Q: The target is an FHA domain-containing protein from Planctomycetota, possibly just one domain of it, and the binder is a nanobody.

Target: MASIIVISGDQKGEFLPLGRRINVIGRAESLPLQILDDMVSRKHLRIRYNEQTNEHSAEDMKSKHGVIINGRKMTDPTVLREGDQIRVGQTNLMFTEKDFDDRESALAHYKKAGEGQRPTMIE

Starting nanobody: QLQLVESGGGLVQAGGSLRLSCTASGSAYKMGWFRQGPGKEREFVAYITKSGSSTYYADSVKGRFTISRDNAKNTLYLQMNSLKSEDTAVYYCAAYSADEYPDWVWGKGTRVTVSS

This is the structural model for those sequences.
Amino acid sequence: MASIIVISGDQKGEFLPLGRRINVIGRAESLPLQILDDMVSRKHLRIRYNEQTNEHSAEDMKSKHGVIINGRKMTDPTVLREGDQIRVGQTNLMFTEKDFDDRESALAHYKKAGEGQRPTMIE
Amino acid sequence: QLQLVESGGGLVQAGGSLRLSCTASGSAYKMGWFRQGPGKEREFVAYITKSGSSTYYADSVKGRFTISRDNAKNTLYLQMNSLKSEDTAVYYCAAYSADEYPDWVWGKGTRVTVSS
């Protein structure tokens, strides 16, 4: 089961497990996959799971500020790979194929992936 | 399918307190409370993550309501203090498990009435 890990801001370490169909991520309080960031559209990013290929693809839901994947603005549906970094508004996210039981496990996974990337490029 | 059963609603005087409970038939990544007042749309109240380390509250309830969960019992709580007449609503337990639905699963609700 794949997840999105929040890697910046007040939600850092939260993980957002991805369901088997369509996952809507955004600022709206009605969304189970909520990002607490005023620069994020209410419905911002959609992640679709394809059962035949076992792939997750990201789509911009016509958000105000767009979706950045690995430093490039997304223009078309994009298949996500382990460790892909996603920015929405001012919030940084990481896609992982791993699943977690708690925030501590998610942070440990992220910290391992990020240890070689100091000095501080991300606040 | 995940099943949610709320309890603890009732009639209380303004300024009083109530504690709502919700028992889930299985584990969930995120659980929360929503409410629907008379003639209003359903609105968000609070949620809590599976680890219990992250909570979020609607502005209207911050400082008065406390959400918590007991994962061993698959039970969600909402402690409501300093209740106001505008807190009168049907309170719904909600859960997100990812496995079956890409959206919240809902309970049937428990009614809270705050008399002025």

Where is the site?

A: It spans the target's strand residues E14, F15 and P17, loops around R21, P32 and D101, and the helical R103. Numbering is sequential along each chain, not an antibody scheme. All structures and outcomes here are computed predictions, untested by experiment.

Q: True or false: Y47H/S54H/P102I is predicted to bind less tightly than the start, our first incumbent.

A: True, far less. In the incumbent, Y47 and S54 hydrogen-bond to the target's Q34 and R103, and P102 rests on its I22. The variant has no reliable pose, so no single loss can be blamed.

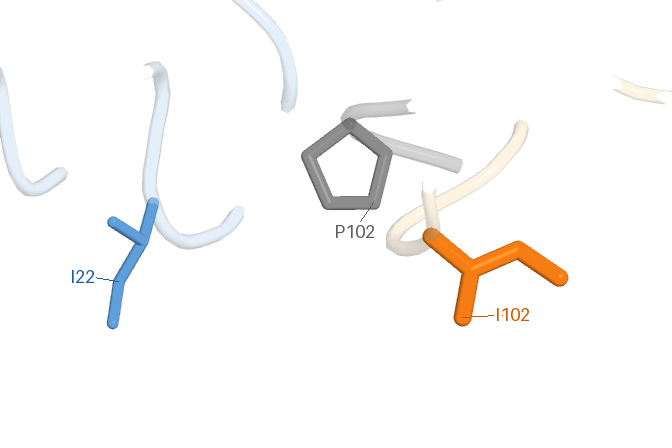
P102I overlaid on the earlier pose near target I22, with the old side chain gray, the new orange and the target blue. In every panel, a dashed line is a polar contact in that particular model; the discussion ignores those that don't recur across predictions.

Q: Is Y29G/S54M/Y96A expected to bind less well than the incumbent?

A: Yes, much weaker binding is predicted. The binder's Y29 covers target F15 and P17, while Y96 covers target P17, P32 and L33. Removing these rings plausibly strips away packing, though the new arrangement is uncertain.

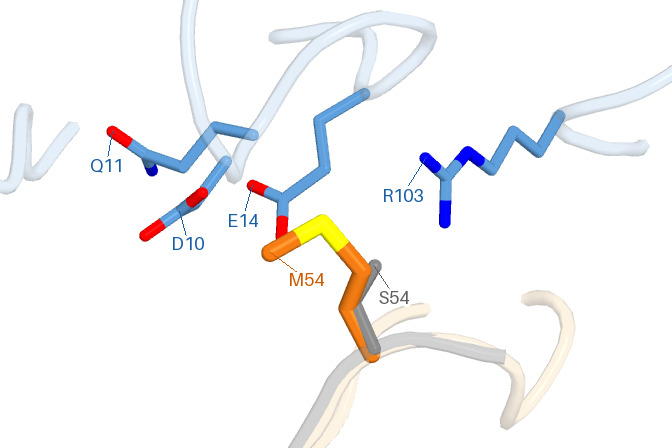
S54M overlaid on the earlier pose near target Q11, E14 and R103.

Q: Compare Y29L/T49Y/W104L with the incumbent: which is predicted to bind more tightly?

A: The incumbent, by a wide predicted margin. Its W104 lies on target P32 and hydrogen-bonds to the backbone of target S30, which a leucine side chain cannot do. The binder also loses the Y29 ring and gains bulk where T49 only grazes target E14.

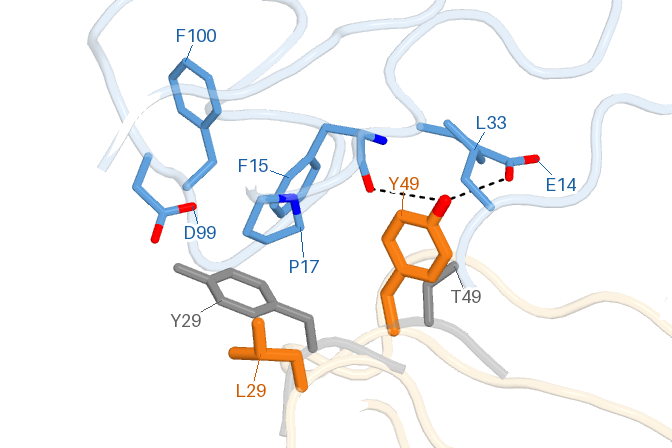
Y29L/T49Y near target E14, F15, P17 and D99.

Q: Does P102S/D103G/W104Y strengthen or weaken the complex?

A: It weakens the modelled complex, so the start stays. These CDR3 positions face the target's I22, S30 and P32. Serine and glycine may loosen the loop, but there is no dependable pose to confirm it.

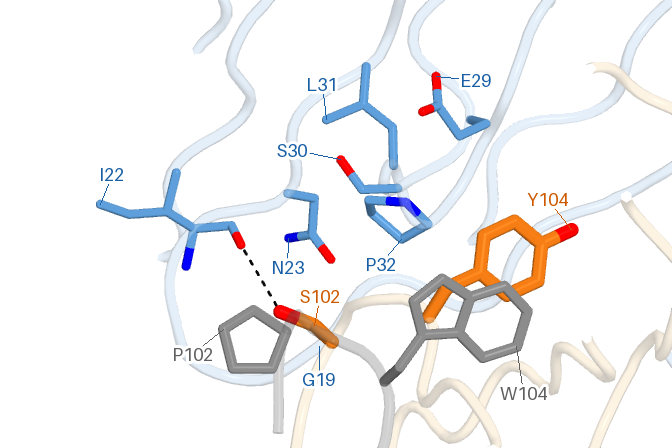
P102S/W104Y near target I22, S30 and P32.

Q: True or false: S53D/Y96V is expected to bind less tightly than the incumbent.

A: False; it is predicted to bind more tightly and becomes the incumbent. Binder S53 only brushes target R103, whereas aspartate packs against it and hydrogen-bonds to its backbone. V96 keeps contact with target P32 but gives up P17 and L33. Elsewhere, binder Y47 gains target Q11 and E14, and K50 gains target F15. Neither edit can be credited alone.

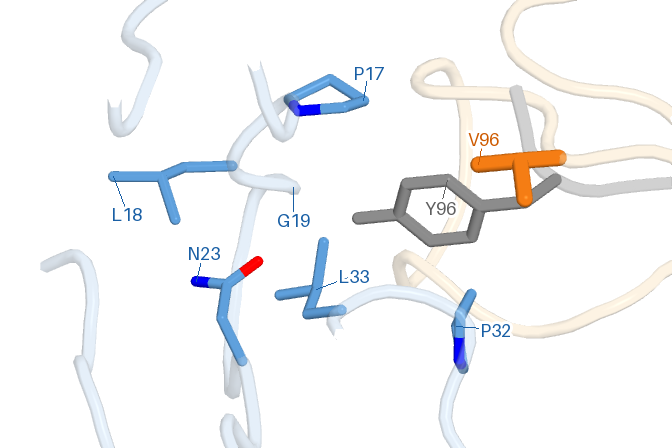
Y96V near target P17, P32 and L33.

Q: Would S51R/Y56N be expected to bind less well than this new incumbent?

A: Yes, far weaker binding is predicted. Binder S51 sits against target D102, and Y56 against target Q11 and L36. Arginine may be too large or asparagine too short, but their placement is unresolved.

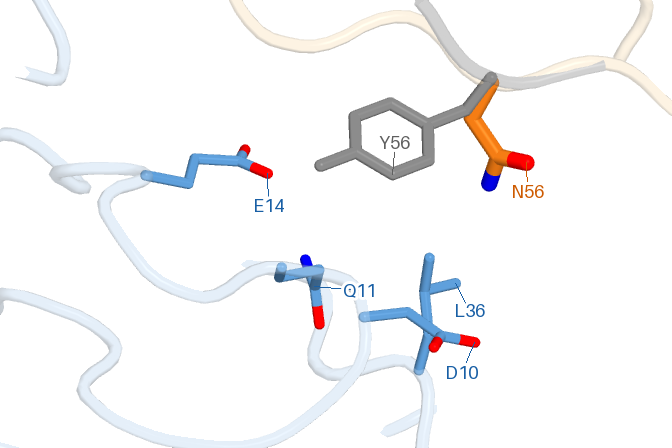
Y56N overlaid on the earlier pose near target Q11 and L36.

Q: Which is modelled to bind more tightly, K50N/S54E or the incumbent?

A: Predictions strongly favor the incumbent. Its K50 forms a salt bridge with target D101, hydrogen-bonds to the target's F100 backbone and lies against its F15. Asparagine lacks that reach and charge, although S54E may also contribute.

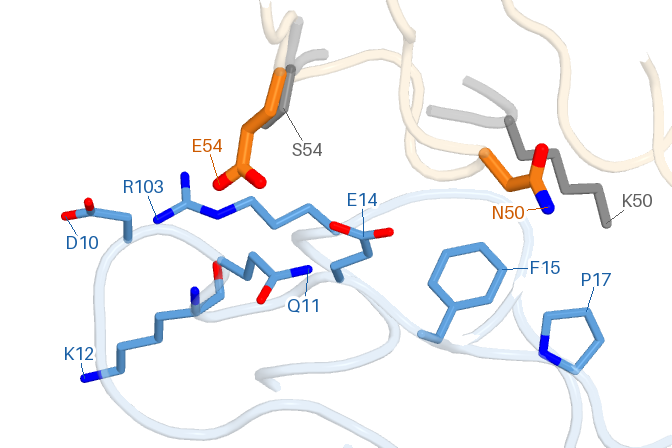
K50N/S54E overlaid on the earlier pose near target E14, F15 and R103.

Q: Does K50R/Y56T/A98Y strengthen or weaken the complex?

A: It greatly weakens the predicted complex. Arginine keeps the charge facing target D101 but changes its geometry, threonine removes the ring on target L36, and tyrosine adds bulk by target M1. This step cannot separate those effects.

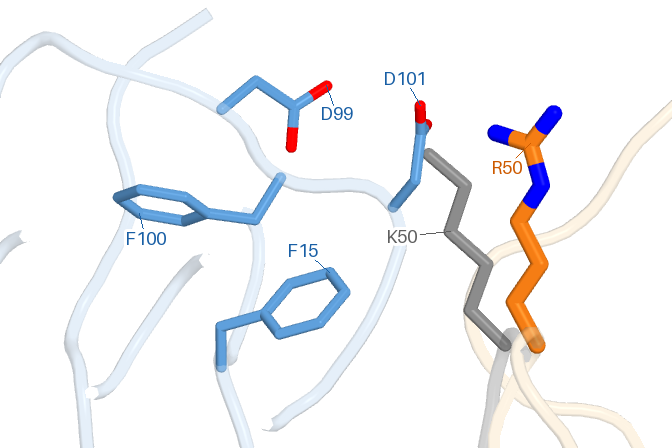
K50R overlaid on the earlier pose near target F15, F100 and D101.

Q: True or false: Y29G alone is predicted to loosen binding.

A: True, and the predicted loss is large. Binder Y29 packs against the target's F15, P17 and D99, also hydrogen-bonding to that aspartate. A ring with a polar tip appears to suit this mixed surface, and glycine offers neither.

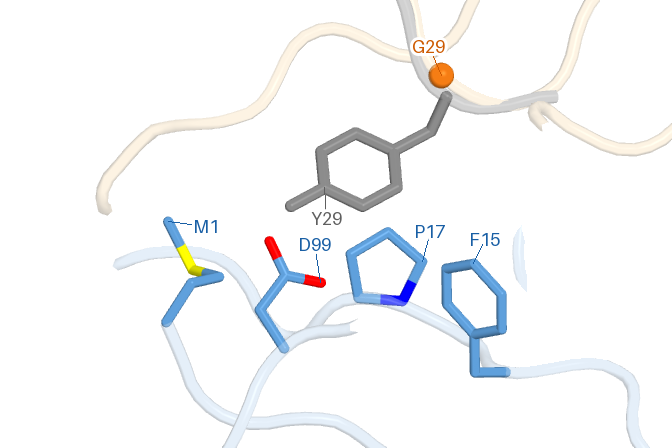
Y29G overlaid on the earlier pose near target F15, P17 and D99.

Q: Is poorer binding expected from A98E?

A: Yes, much poorer binding is predicted. Binder A98 touches target M1, near P17. A charge may be costly beside these nonpolar side chains, though no trustworthy pose shows it.

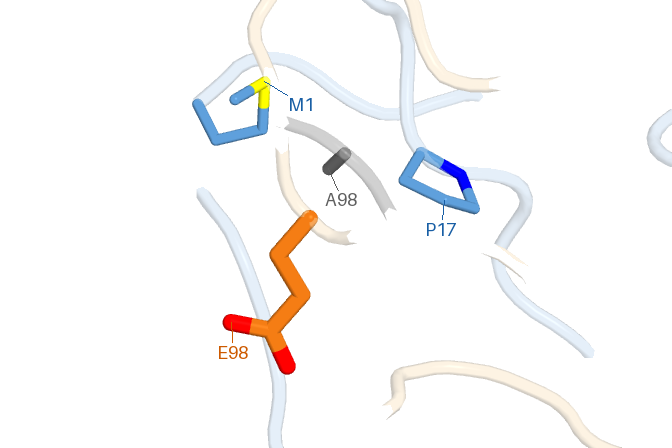
A98E overlaid on the earlier pose near target M1 and P17.

Q: Compare S54G/Y101E/D103E with the incumbent: which is expected to bind more tightly?

A: The variant is predicted to, and it takes over. Binder Y101 hydrogen-bonds to target R21 and packs against it; glutamate meets that positive charge with a salt bridge. Binder G54 and E103 remain marginal. Binder Y56 gains hydrogen bonds to the target's R103 and D10 backbone, while W104 loses its bond to target S30. The salt bridge may help, but it is not isolated here.

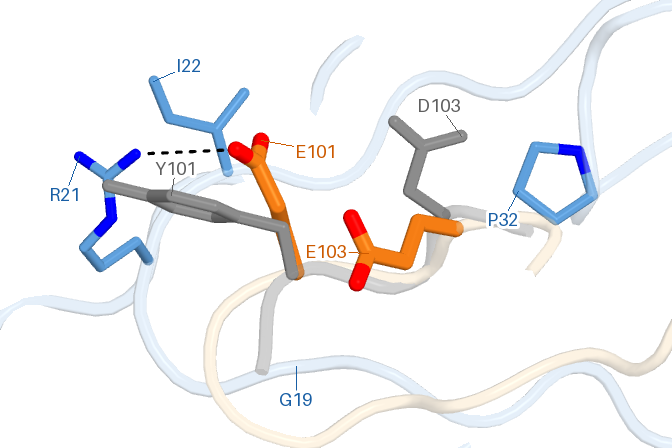
Y101E/D103E near target R21, I22 and P32.

Q: Does E100S/P102S strengthen or weaken the complex?

A: It sharply weakens the computed complex. Binder E100 also forms a salt bridge with target R21, and P102 now nestles against target N23, P32 and L33. Serine probably replaces neither the charge nor the packing.

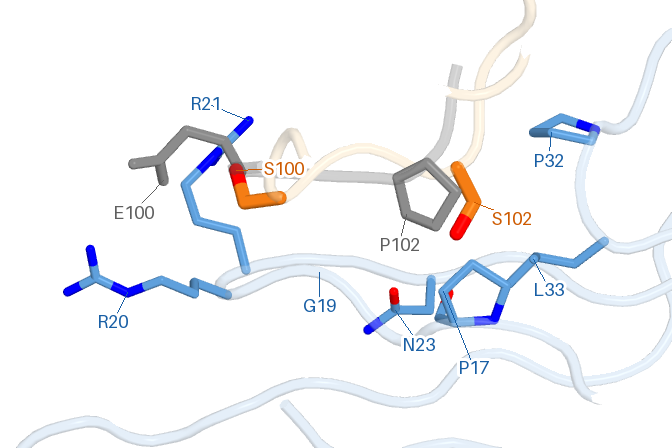
E100S/P102S overlaid on the earlier pose near target R21, N23 and P32.

Q: True or false: A98F/D99Y/E100D is modelled to bind less tightly than the incumbent.

A: True; predicted binding is far weaker. The binder's D99 and E100 pair backbone to backbone with the target's R20–R21 stretch, and A98 touches target M1 and P17. Larger neighbors and a shorter acid might upset that pairing, but the variant cannot be placed with confidence.

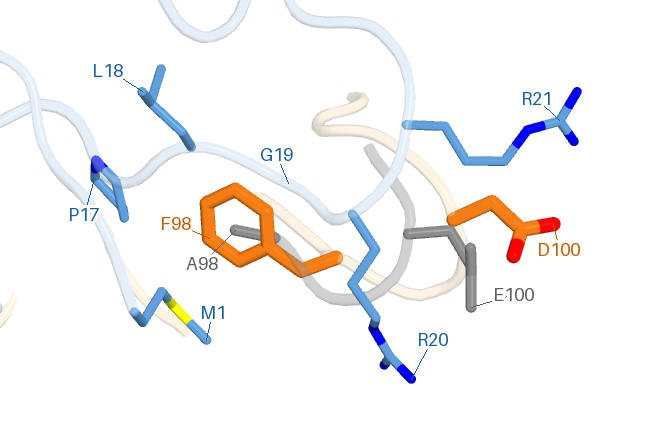
A98F/E100D near target M1, P17, R20 and R21.

Q: Would E101Y be expected to bind less well?

A: Yes, weaker binding is predicted. The salt bridge to target R21 disappears, and tyrosine only skims target G19, R20 and I22. In this version of the loop, the ring apparently finds little to compensate.

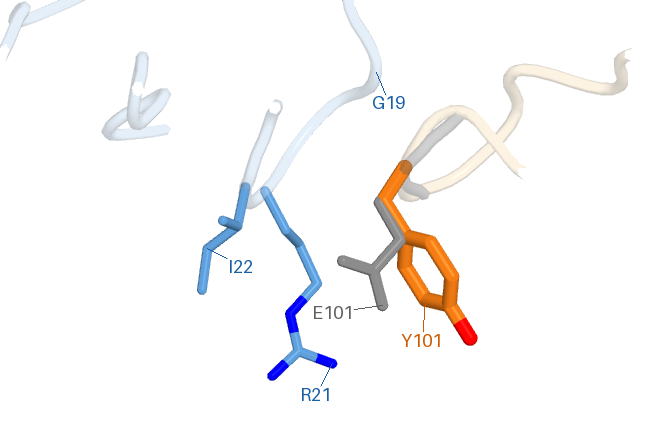
E101Y near target G19, R21 and I22.

Q: Which is predicted to bind more tightly, D53S/P102S or the incumbent?

A: The incumbent, by a large computed margin. The edits remove the aspartate that holds target R103 and the proline against target N23, P32 and L33. Either loss could matter, and the resulting contacts are unclear.

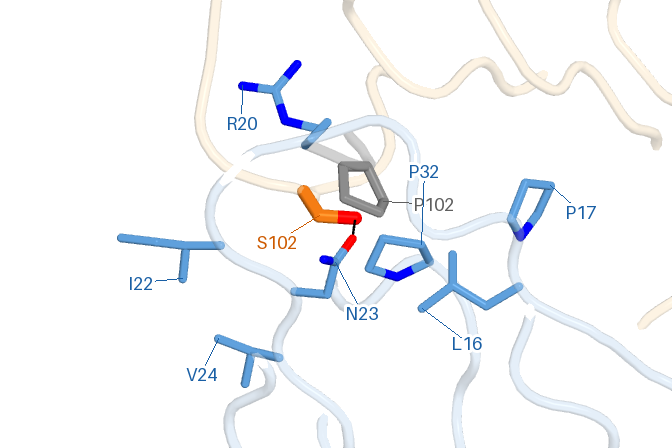
P102S near target I22, N23 and P32.

Q: Does A98Y alone strengthen or weaken the complex?

A: It strengthens the predicted complex and is kept. Like alanine, tyrosine contacts target M1 and P17, perhaps covering them more fully without glutamate's charge. Binder E100 gains a backbone hydrogen bond with target I22, while Y56 loses its bond to target D10. The earlier poor step containing A98Y thus probably reflects its companion edits or its different background.

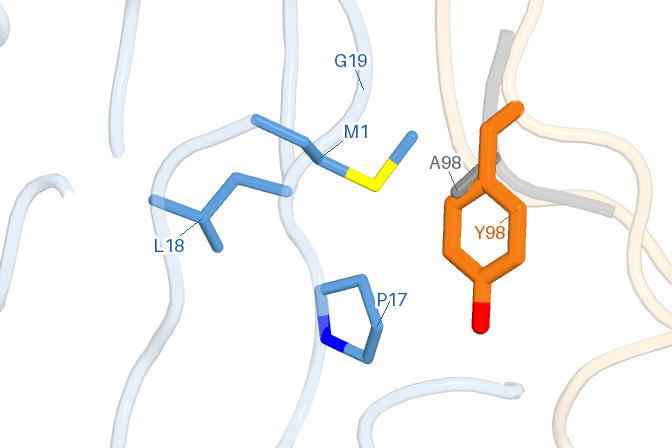
A98Y near target M1 and P17.

Q: True or false: Y98P/E101Y/E103D is expected to bind less tightly than the incumbent.

A: False; tighter binding is predicted, and these edits are kept. Binder P98 retains target M1 and P17, and D103 stays peripheral. Binder E101 by now merely rests on target I22, whereas Y101 spreads across the target's P17, L18, G19, N23, P32 and L33 and hydrogen-bonds to the P17 backbone. Backbone pairing with target R20 is lost. Since E101Y alone fares worse earlier, the neighboring edits may reshape the loop to seat the ring.

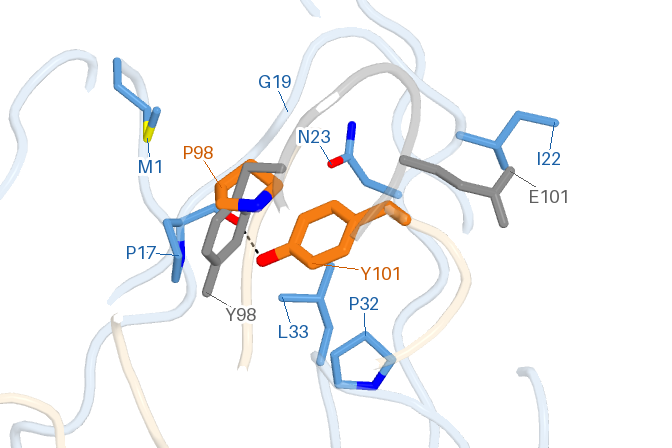
Y98P/E101Y near target M1, P17, N23, P32 and L33.

Q: Which design ranks best overall?

A: This last one, which carries S53D/S54G/Y96V/A98P relative to the start. It ranks far above the start, with a confidently predicted interface.

Final nanobody: QLQLVESGGGLVQAGGSLRLSCTASGSAYKMGWFRQGPGKEREFVAYITKSGDGTYYADSVKGRFTISRDNAKNTLYLQMNSLKSEDTAVYYCAAVSPDEYPDWVWGKGTRVTVSS

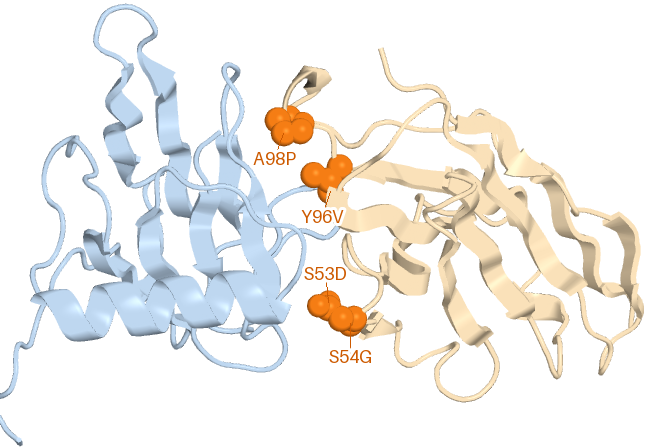
The final complex, with the target pale blue, the binder pale orange and side chains that differ from the start as orange spheres.

Q: What does this target want from a binder?

A: The predictions favor tyrosine at binder position 29, against the target's F15, P17 and D99, and an uncharged packing residue such as proline or tyrosine at 98. Binder position 101 depends on its loop: glutamate is preferred in one setting, where it reaches target R21, while tyrosine suits the final one, where it lies between target P17 and P32.

With support only from combined edits, they also favor binder K50 against target D101, D53 against target R103, Y56 on target L36, V96 and W104 on target P32, and proline at binder position 102. The clearest things to avoid in the binder are glycine at 29 and glutamate at 98, and every variant with serine at 102 also ranks lower.